# Fitting a helical minibinder to V-type ATP synthase subunit E

A phenylalanine lies among leucines on the helical surface that forms this site, with charged side chains along the margins of the nonpolar patch. The target is V-type ATP synthase subunit E from the Parcubacteria group, possibly a single domain of it.

Target sequence: MSDTLIQKIEQDAAAEIAEIKAAGTAKVEAIQRETDMAVVALKENYLSALKKRQSQNELVAVSKAKQAGKIALQGTKRSLINDLFAETQTALVEQDSSSYTAFFGKNAASILPKSITVVKVTAPTARLEETKDILTMLGLSGEVVADTHLKAGFILHALDGVYDITLDRLVGEKRALLEMEIVRKLLA

Starting binder: MSKEEKEEKEELKEVSKVIKKIRKLIKKAKENGDLDPEELRDALIEFLWLMFSGPPDFYDKVLKILDE

Backbone model:
């Protein structure tokens, strides 16, 4: 009997200790689980924020690169246009005598009135002979005088006015419109 | 047809060929990203030569070709 009562007290104590241990283990596991879940959530939030920032940075970098490319392309187009006109003007100045005479003769014929009294013609020093040939082709005569400021073509002084048949005038008339047409109609 | 009219028609044909070449180069660049910058530059210089070589009324006729 006394041994049976002692055994029951010992069994009840052992069961109580086991319950306390189980409860402690459960608390530890619950805390670990909450901690693991919090760590996972923090990592997920951080990675999501990082991915969002990376995507935003990529969009901004692409936009900046496109704008820089657009600005560089516009600068290249302007430089190309300037070089094109400079090369063409130089080549028109440096034409051989036959081509020079034909070019400025055609332009003069389209500008000059059919009846004209020539007083004086001014022309580049290097082109006095060609300018005389142009006048002869047009059925005109007059004094041809050198002008060191002219590159190509001539200025015809008549009784009724002054006729500018210089390369500078021809380019000045056409350049702005040609640039616009090249960019708008050919390069677009 | 006079000599002058014949020469102008030949010049207009040359301009039309150059315009078509430039447009083909630009089309190829837009469709394929394939553009030879030197070929485009050379064609544009040829276009300018033709535009400055003719009388003023030639210019107006070329503008009509550009609108096609």
């Amino acid at each position: 009997m006394s041994d049976t009562l002692i055994q029951k007290i010992e069994q009840d104590a052992a069961a109580e200790i086991a319950e306390i241990k189980a409860a402690g283990t459960a608390k530890v596991e619950a805390i670990q689980r909450e901690t693991d879940m919090a760590v996972v959530a923090l990592k997920e939030n951080y990675l999501s924020a990082l991915k969002k920032r990376q995507s935003q940075n990529e969009l901004v970098a692409v936009s900046k690169a496109k704008q820089a490319g657009k600005i560089a392309l516009q600068g290249t187009k302007r430089s190309l246009i300037n070089d094109l006109f400079a090369e063409t003007q130089t080549a028109l100045v440096e034409q051989d005598s036959s081509s020079y005479t034909a070019f400025f003769g055609k332009n003069a014929a389209s500008i000059l009135p059919k009846s004209i009294t020539v007083v004086k013609v001014t022309a580049p020093t290097a082109r006095l002979e060609e300018t005389k040939d142009i006048l002869t082709m047009l059925g005109l005569s007059g004094e041809v005088v050198a002008d060191t400021h002219l590159k190509a073509g001539f200025i015809l002084h008549a009784l009724d006015g002054v006729y500018d048949i210089t390369l500078d005038r021809l380019v000045g008339e056409k350049r702005a419109l040609l640039e616009m047409e090249i960019v708008r109609k050919l390069l677009a | 047809m006079s000599k002058e009219e014949k020469e102008e028609k030949e010049e207009l044909k040359e301009v039309s060929k150059v315009i078509k070449k430039i447009r083909k180069l630009i089309k190829k660049a837009k469709e394929n990203g394939d553009l030879d910058p030197e070929e485009l530059r050379d064609a544009l210089i040829e276009f300018l030569w033709l535009m400055f070589s003719g009388p003023p009324d030639f210019y107006d006729k070329v503008l009509k070709i550009l609108d096609e």

All structures here are computed, and each outcome is a prediction of how binding changes, with no measurement behind it.

The binder has 68 residues in three helices. Helix 2 runs along target Leu80 to Leu92, passing that phenylalanine, Phe85. Helix 3 meets the target's Lys174 to Leu186 stretch, and helix 1 reaches the end of the chain at Ala188. Every target residue mentioned is numbered above 70, so lower numbers belong to the binder. Each candidate applies its swaps to the incumbent, the best design so far, and is compared with it.

## 1. R41N, L44F and L48K

Together, R41N, L44F and L48K are predicted to impair binding, and the starting design stays. In its helix 2, Arg41 forms a salt bridge with target Glu87, Leu44 rests on Leu84, and Leu48 sits among Leu84, Phe85, Thr88 and Ile182. The candidate cannot be placed reliably, so its contacts are unknown. Burying lysine's charge among mostly nonpolar residues is a plausible cost, as is giving up the salt bridge.

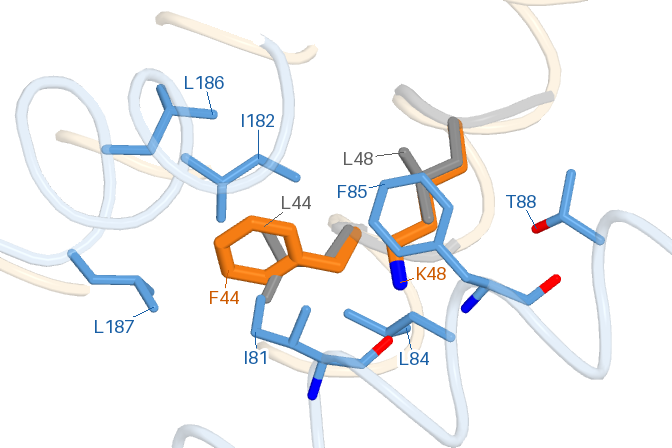
L48K and L44F laid onto the earlier design's pose, with old side chains gray, new ones orange, and target residues including Leu84, Phe85 and Ile182 blue. Each close-up shows one of several predicted models, with close polar atoms joined by dashes; the description keeps to bonds found in a majority of the models.

## 2. R41I, L44Y and M51T

With R41I, L44Y and M51T, predicted affinity falls, and the swaps are dropped. No dependable pose emerges, leaving only chemistry to reason from. Isoleucine cannot pair with target Glu87, tyrosine brings bulk and a hydroxyl toward Leu84, and threonine may be too short to replace binder Met51 against Leu178.

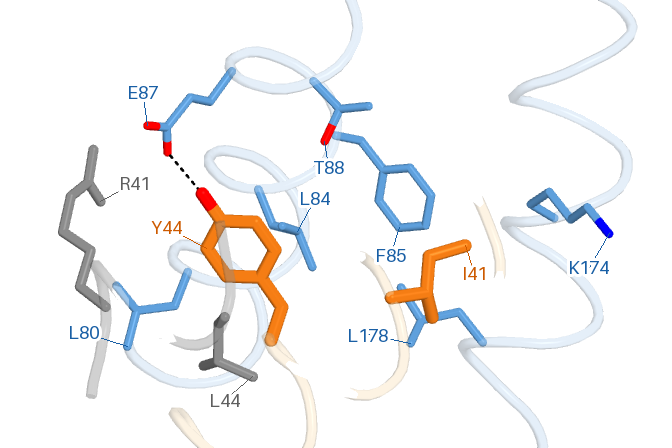
L44Y and R41I with target Leu80, Leu84 and Glu87.

## 3. I26L and L48M

I26L and L48M are predicted to be harmful, so the incumbent stands. Its Ile26, in helix 1, touches target Leu187, while Leu48 occupies the hollow beside Phe85. Both swaps preserve nonpolar character, yet the binder's placement becomes uncertain. This suggests that shape matters at one or both positions, and that hydrophobicity alone is insufficient.

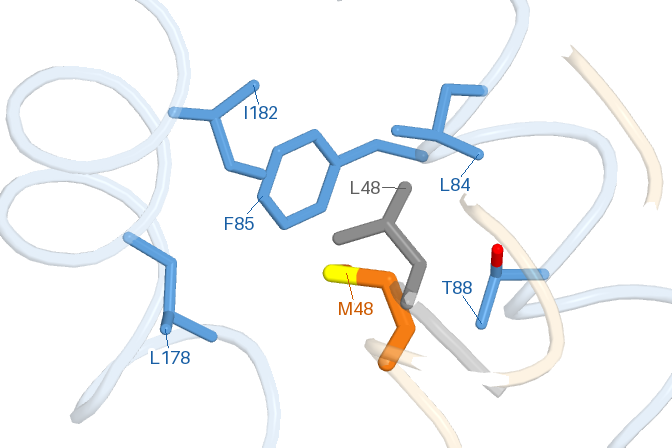
L48M among target Leu84, Phe85, Thr88, Leu178 and Ile182.

## 4. E7R, L44E and P56Y

The combination of E7R, L44E and P56Y is predicted to impair binding and is set aside. In the incumbent, Glu7 has no lasting target partner and the loop residue Pro56 only grazes Ser110. A carboxylate facing target Leu84 is the most obvious liability, though without a trustworthy pose the other swaps cannot be cleared.

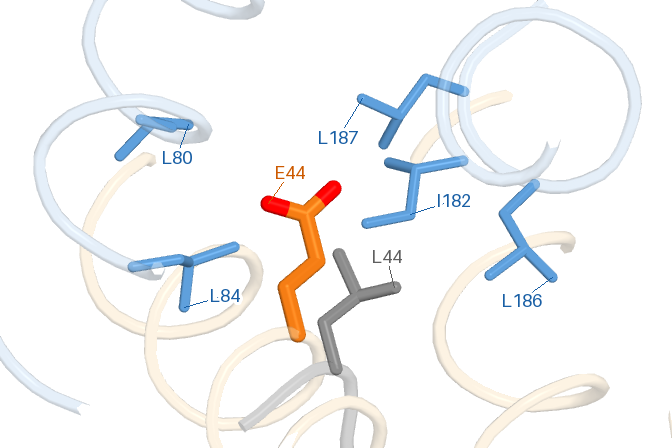
L44E near target Leu80, Leu84 and Leu187.

## 5. I26M, R41K and L66V

I26M, R41K and L66V are predicted to be harmless but bring no gain, and are not kept. Met26 still meets target Leu187, and Lys41 preserves the salt bridge to Glu87, suggesting that either positive side chain can serve. The shorter Val66 keeps target Lys185 but loses Glu181 and Leu186, while binder Leu48 picks up Leu178.

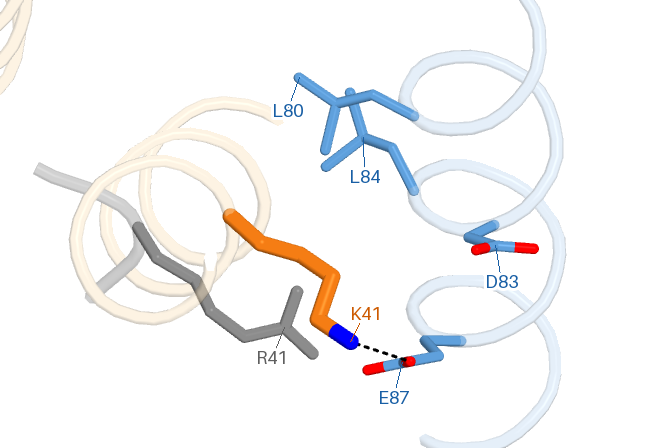
R41K with target Leu80, Asp83, Leu84 and Glu87.

## 6. I45L and Y59M

With I45L and Y59M, predicted affinity rises, and this candidate becomes the incumbent. Leu45 in helix 2 lies against target Leu84 and Glu87, as isoleucine does. Met59 in helix 3 inherits tyrosine's partners, Lys174, Leu177 and Leu178. Elsewhere, binder Glu11 loses its salt bridge to Lys106, so the contacts do not explain the gain. Leucine's greater helix propensity or methionine's flexibility may contribute.

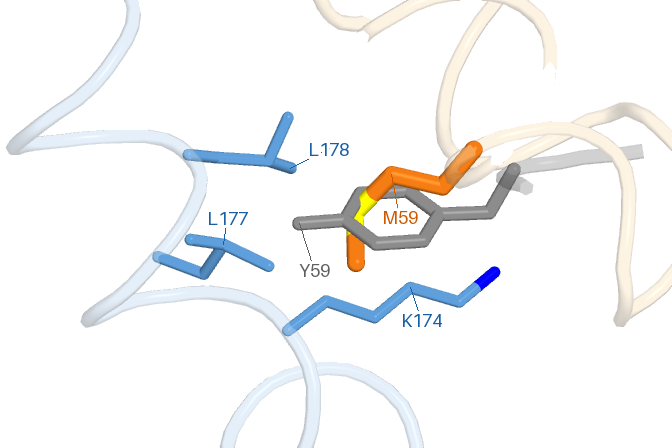
Y59M against target Lys174, Leu177 and Leu178.

## 7. L48Y and P56T

L48Y with P56T is predicted to impair binding severely and is discarded. The incumbent's Leu48 is enclosed by target Leu84, Phe85, Thr88 and Ile182, and Pro56 leans on Ser110. The candidate has no reliable placement. A phenol ring may overfill the hollow, and removing proline may loosen the loop between helices 2 and 3.

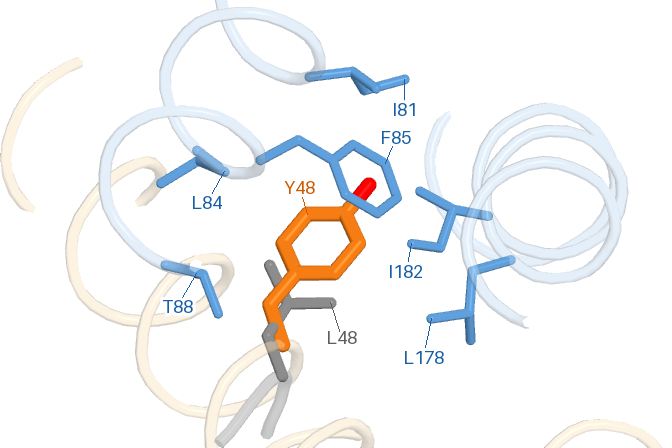
L48Y among target Leu84, Phe85, Thr88 and Ile182.

## 8. I22F and L44S

After I22F and L44S, predicted affinity falls steeply, and neither is retained. Binder Ile22 and Leu44 ordinarily cover target Leu186 and Leu84, respectively, but here the complex cannot be modelled with confidence. Serine probably leaves nonpolar surface uncovered, while phenylalanine may crowd helix 1.

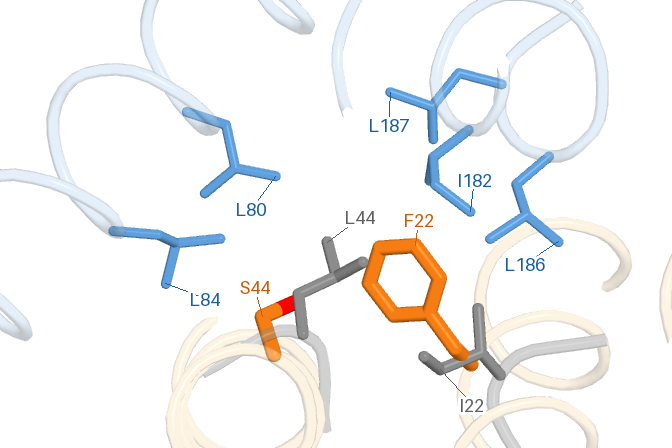
L44S and I22F with target Leu84, Leu186 and Leu187.

## 9. K30L and L45N

K30L and L45N are predicted to be harmful, leaving the incumbent in place. Leu30 trades lysine's hydrogen bond to the backbone of target Ala188 for contact with Leu73. Asn45 stays against Leu84 and now hydrogen-bonds to Glu87. The new bond may not repay the cost of placing a polar residue, and a weaker helix former, beside a target leucine.

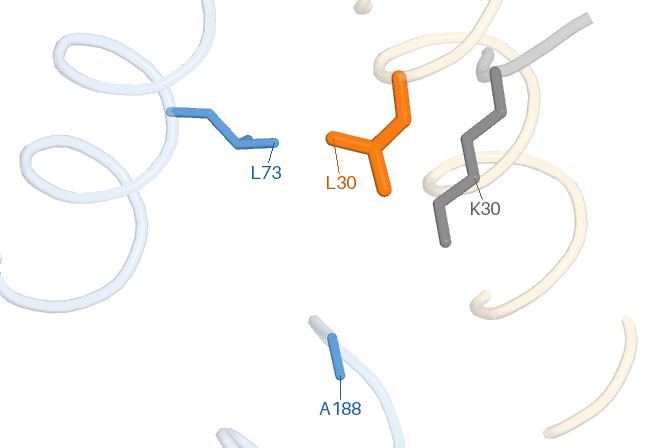
K30L with target Leu73 and Ala188.

## 10. F47L and M59F

The pair F47L and M59F is predicted to impair binding and goes no further. Binder Phe47 covers target Ile182 and Leu186, whereas Leu47 only brushes Leu186. Phe59 keeps methionine's partners. Nearby, binder Phe52 loses Lys174, Leu63 loses Leu177, and Arg23 exchanges its hydrogen bond to the Lys185 backbone for contact with Leu186. Reduced coverage at position 47 is a likely cost, although the ring at 59 may also disturb its neighbours.

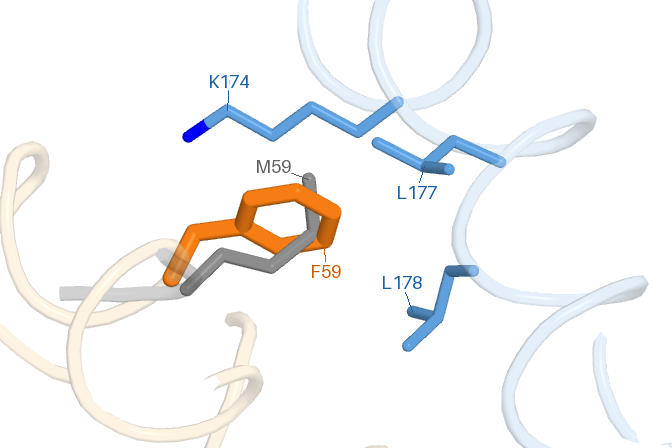
M59F against target Lys174, Leu177 and Leu178.

## 11. E4D, L25T and F52L

E4D, L25T and F52L are predicted to be helpful, and all are carried forward. Positions 4 and 25 make no persistent target contact before or after. Leu52 retains target Phe85, Thr88, Lys174 and Leu178 while releasing Leu92 and Val171. Meanwhile, binder Leu44 gains Leu187 and Pro56 gains Asn107. A smaller side chain at 52 may let the binder settle more evenly, though the helix 1 swaps could act indirectly.

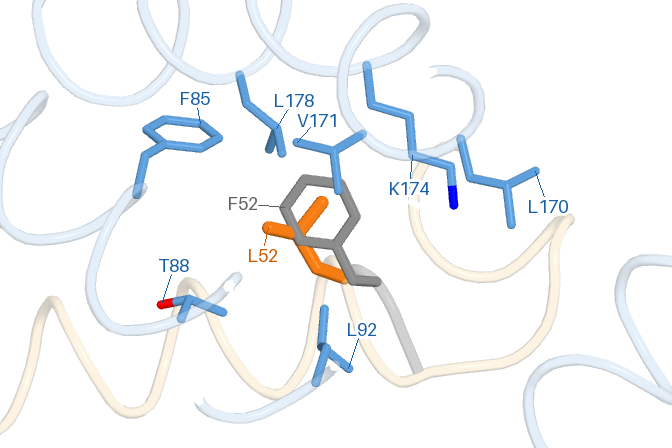
F52L with target Phe85, Thr88, Leu92, Val171, Lys174 and Leu178.

## 12. E11R and L63F

E11R and L63F are predicted to improve binding, giving a new incumbent. Neither glutamate nor arginine at position 11 holds a target partner here. In helix 3, Phe63 keeps leucine's contacts with target Leu177 and Glu181 and extends to Leu178. Broader coverage of this nonpolar patch is the likeliest explanation, though the swap is not tested alone.

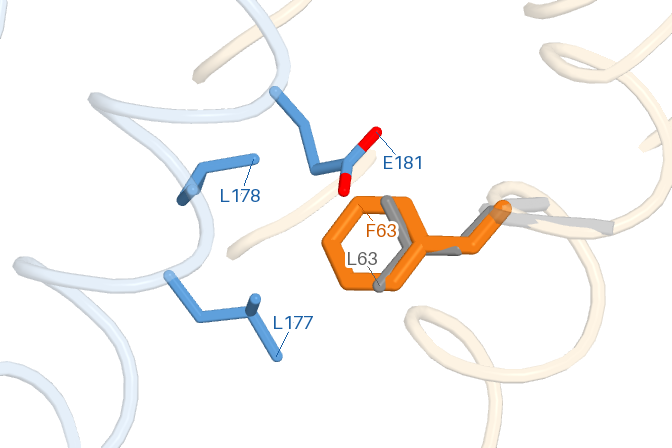
L63F against target Leu177, Leu178 and Glu181.

## 13. E10A and W49Y

With E10A and W49Y, predicted affinity falls, so both are left behind. Position 10 has no stable target contact in either form. Binder Trp49 spans target Ala91, Leu92 and Gln95, whereas Tyr49 touches Thr88 in place of Gln95. Binder Arg41 also loses Leu84. The larger indole may cover this end of the target helix better.

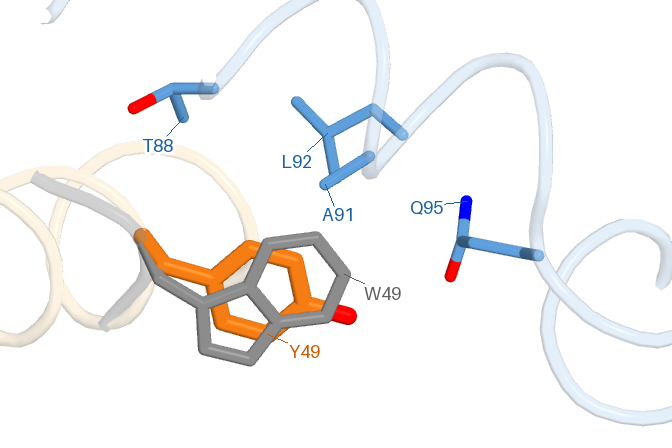
W49Y with target Thr88, Ala91, Leu92 and Gln95.

## 14. E7S and L48F

E7S and L48F are predicted to be very harmful, and the incumbent holds. Its Glu7 now forms a salt bridge with target Lys106, which serine forfeits. Phe48 meets the same residues as leucine, namely Leu84, Phe85, Thr88, Leu178 and Ile182, and the backbone of binder Pro56 gains a hydrogen bond to Lys174. Identical partners need not mean an equal fit: the ring may strain the hollow, compounding the lost charge pair.

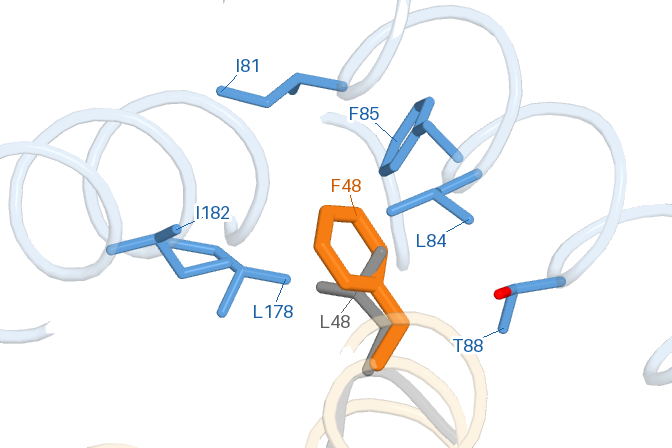
L48F among target Leu84, Phe85, Thr88, Leu178 and Ile182.

## 15. L48P, L52M and D67N

Under L48P, L52M and D67N, predicted affinity falls sharply, and the candidate is rejected. Pro48 keeps only target Phe85 and Thr88 and, lacking a backbone amide hydrogen, probably distorts helix 2. Met52 adds Val171 to leucine's partners, and Asn67 reduces the salt bridge with Lys185 to a hydrogen bond. Binder Leu40 gains Leu80, while Arg23 loses its bond to the Lys185 backbone. Proline is the leading suspect.

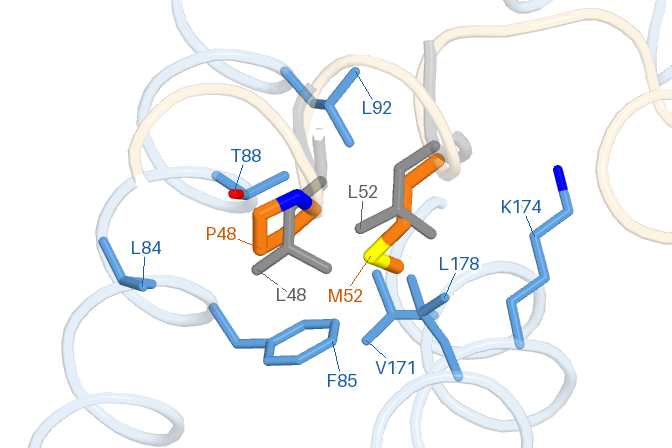
L52M and L48P with target Leu84, Phe85, Thr88, Val171 and Leu178.

## 16. I19F and R23H

I19F and R23H leave predicted affinity about level, and are not adopted. Phe19 loses isoleucine's contact with target Leu186, and His23 merely skims Lys185, whose backbone arginine hydrogen-bonds. Binder Leu66 also loses Lys185. These losses have little apparent cost, suggesting that the contacts are peripheral.

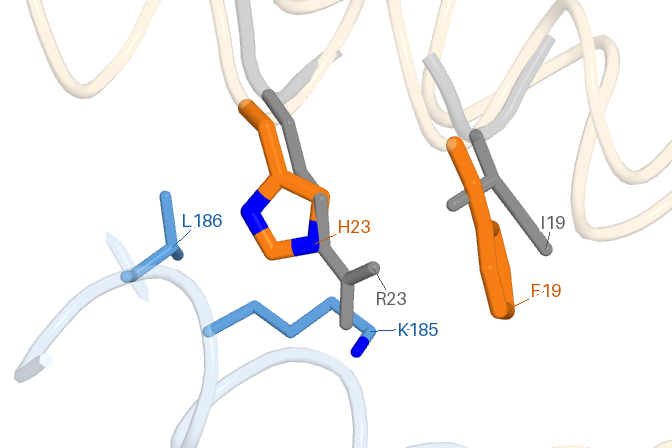
R23H and I19F with target Lys185 and Leu186.

## The resulting design

The best design overall is candidate 12, which carries E4D, E11R, L25T, I45L, F52L, Y59M and L63F. It is predicted to bind far better than the start, and its interface is modelled with confidence. In that model, binder Asp4 joins Glu7 in pairing with target Lys106.

Final binder: MSKDEKEEKERLKEVSKVIKKIRKTIKKAKENGDLDPEELRDALLEFLWLMLSGPPDFMDKVFKILDE

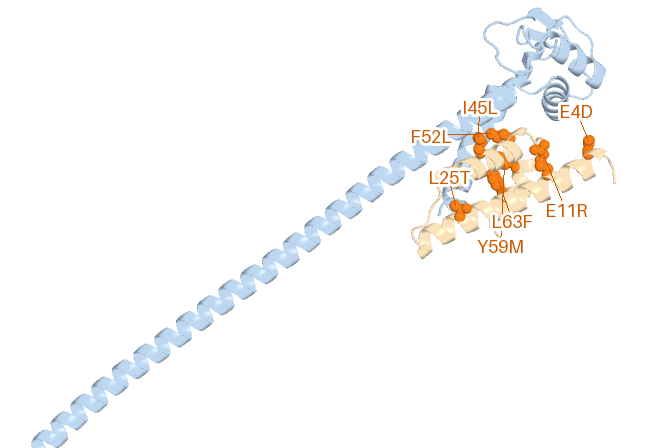
The whole final complex, with the target pale blue, the binder pale orange, and side chains that differ from the start as orange spheres.

## What this target wants

The predictions favor a leucine-rich face on binder helix 2, with positions 44, 45, 48 and 52 covering the target surface around Leu84, Phe85, Thr88 and Leu178. Leu48 appears especially demanding, since candidates with lysine, methionine, tyrosine, phenylalanine or proline there all fare worse. So do those with aromatic, acidic or small polar residues at 44. Swaps always come in groups, so each positional preference is an inference.

Around this core, the predictions favor aromatic side chains: Phe47 over target Ile182 and Leu186, Trp49 along Ala91 to Gln95, and Phe63 on Leu177 and Leu178, alongside a flexible Met59. At the rim, the favored designs keep complementary charges, with arginine or lysine at 41 for target Glu87, Asp67 for Lys185, and acidic residues early in helix 1 for Lys106. Binder positions 19, 23 and 66 appear more forgiving. The changes to avoid are charge, polarity or extra bulk in the leucine core, proline within helix 2, and smaller side chains at 47 and 49.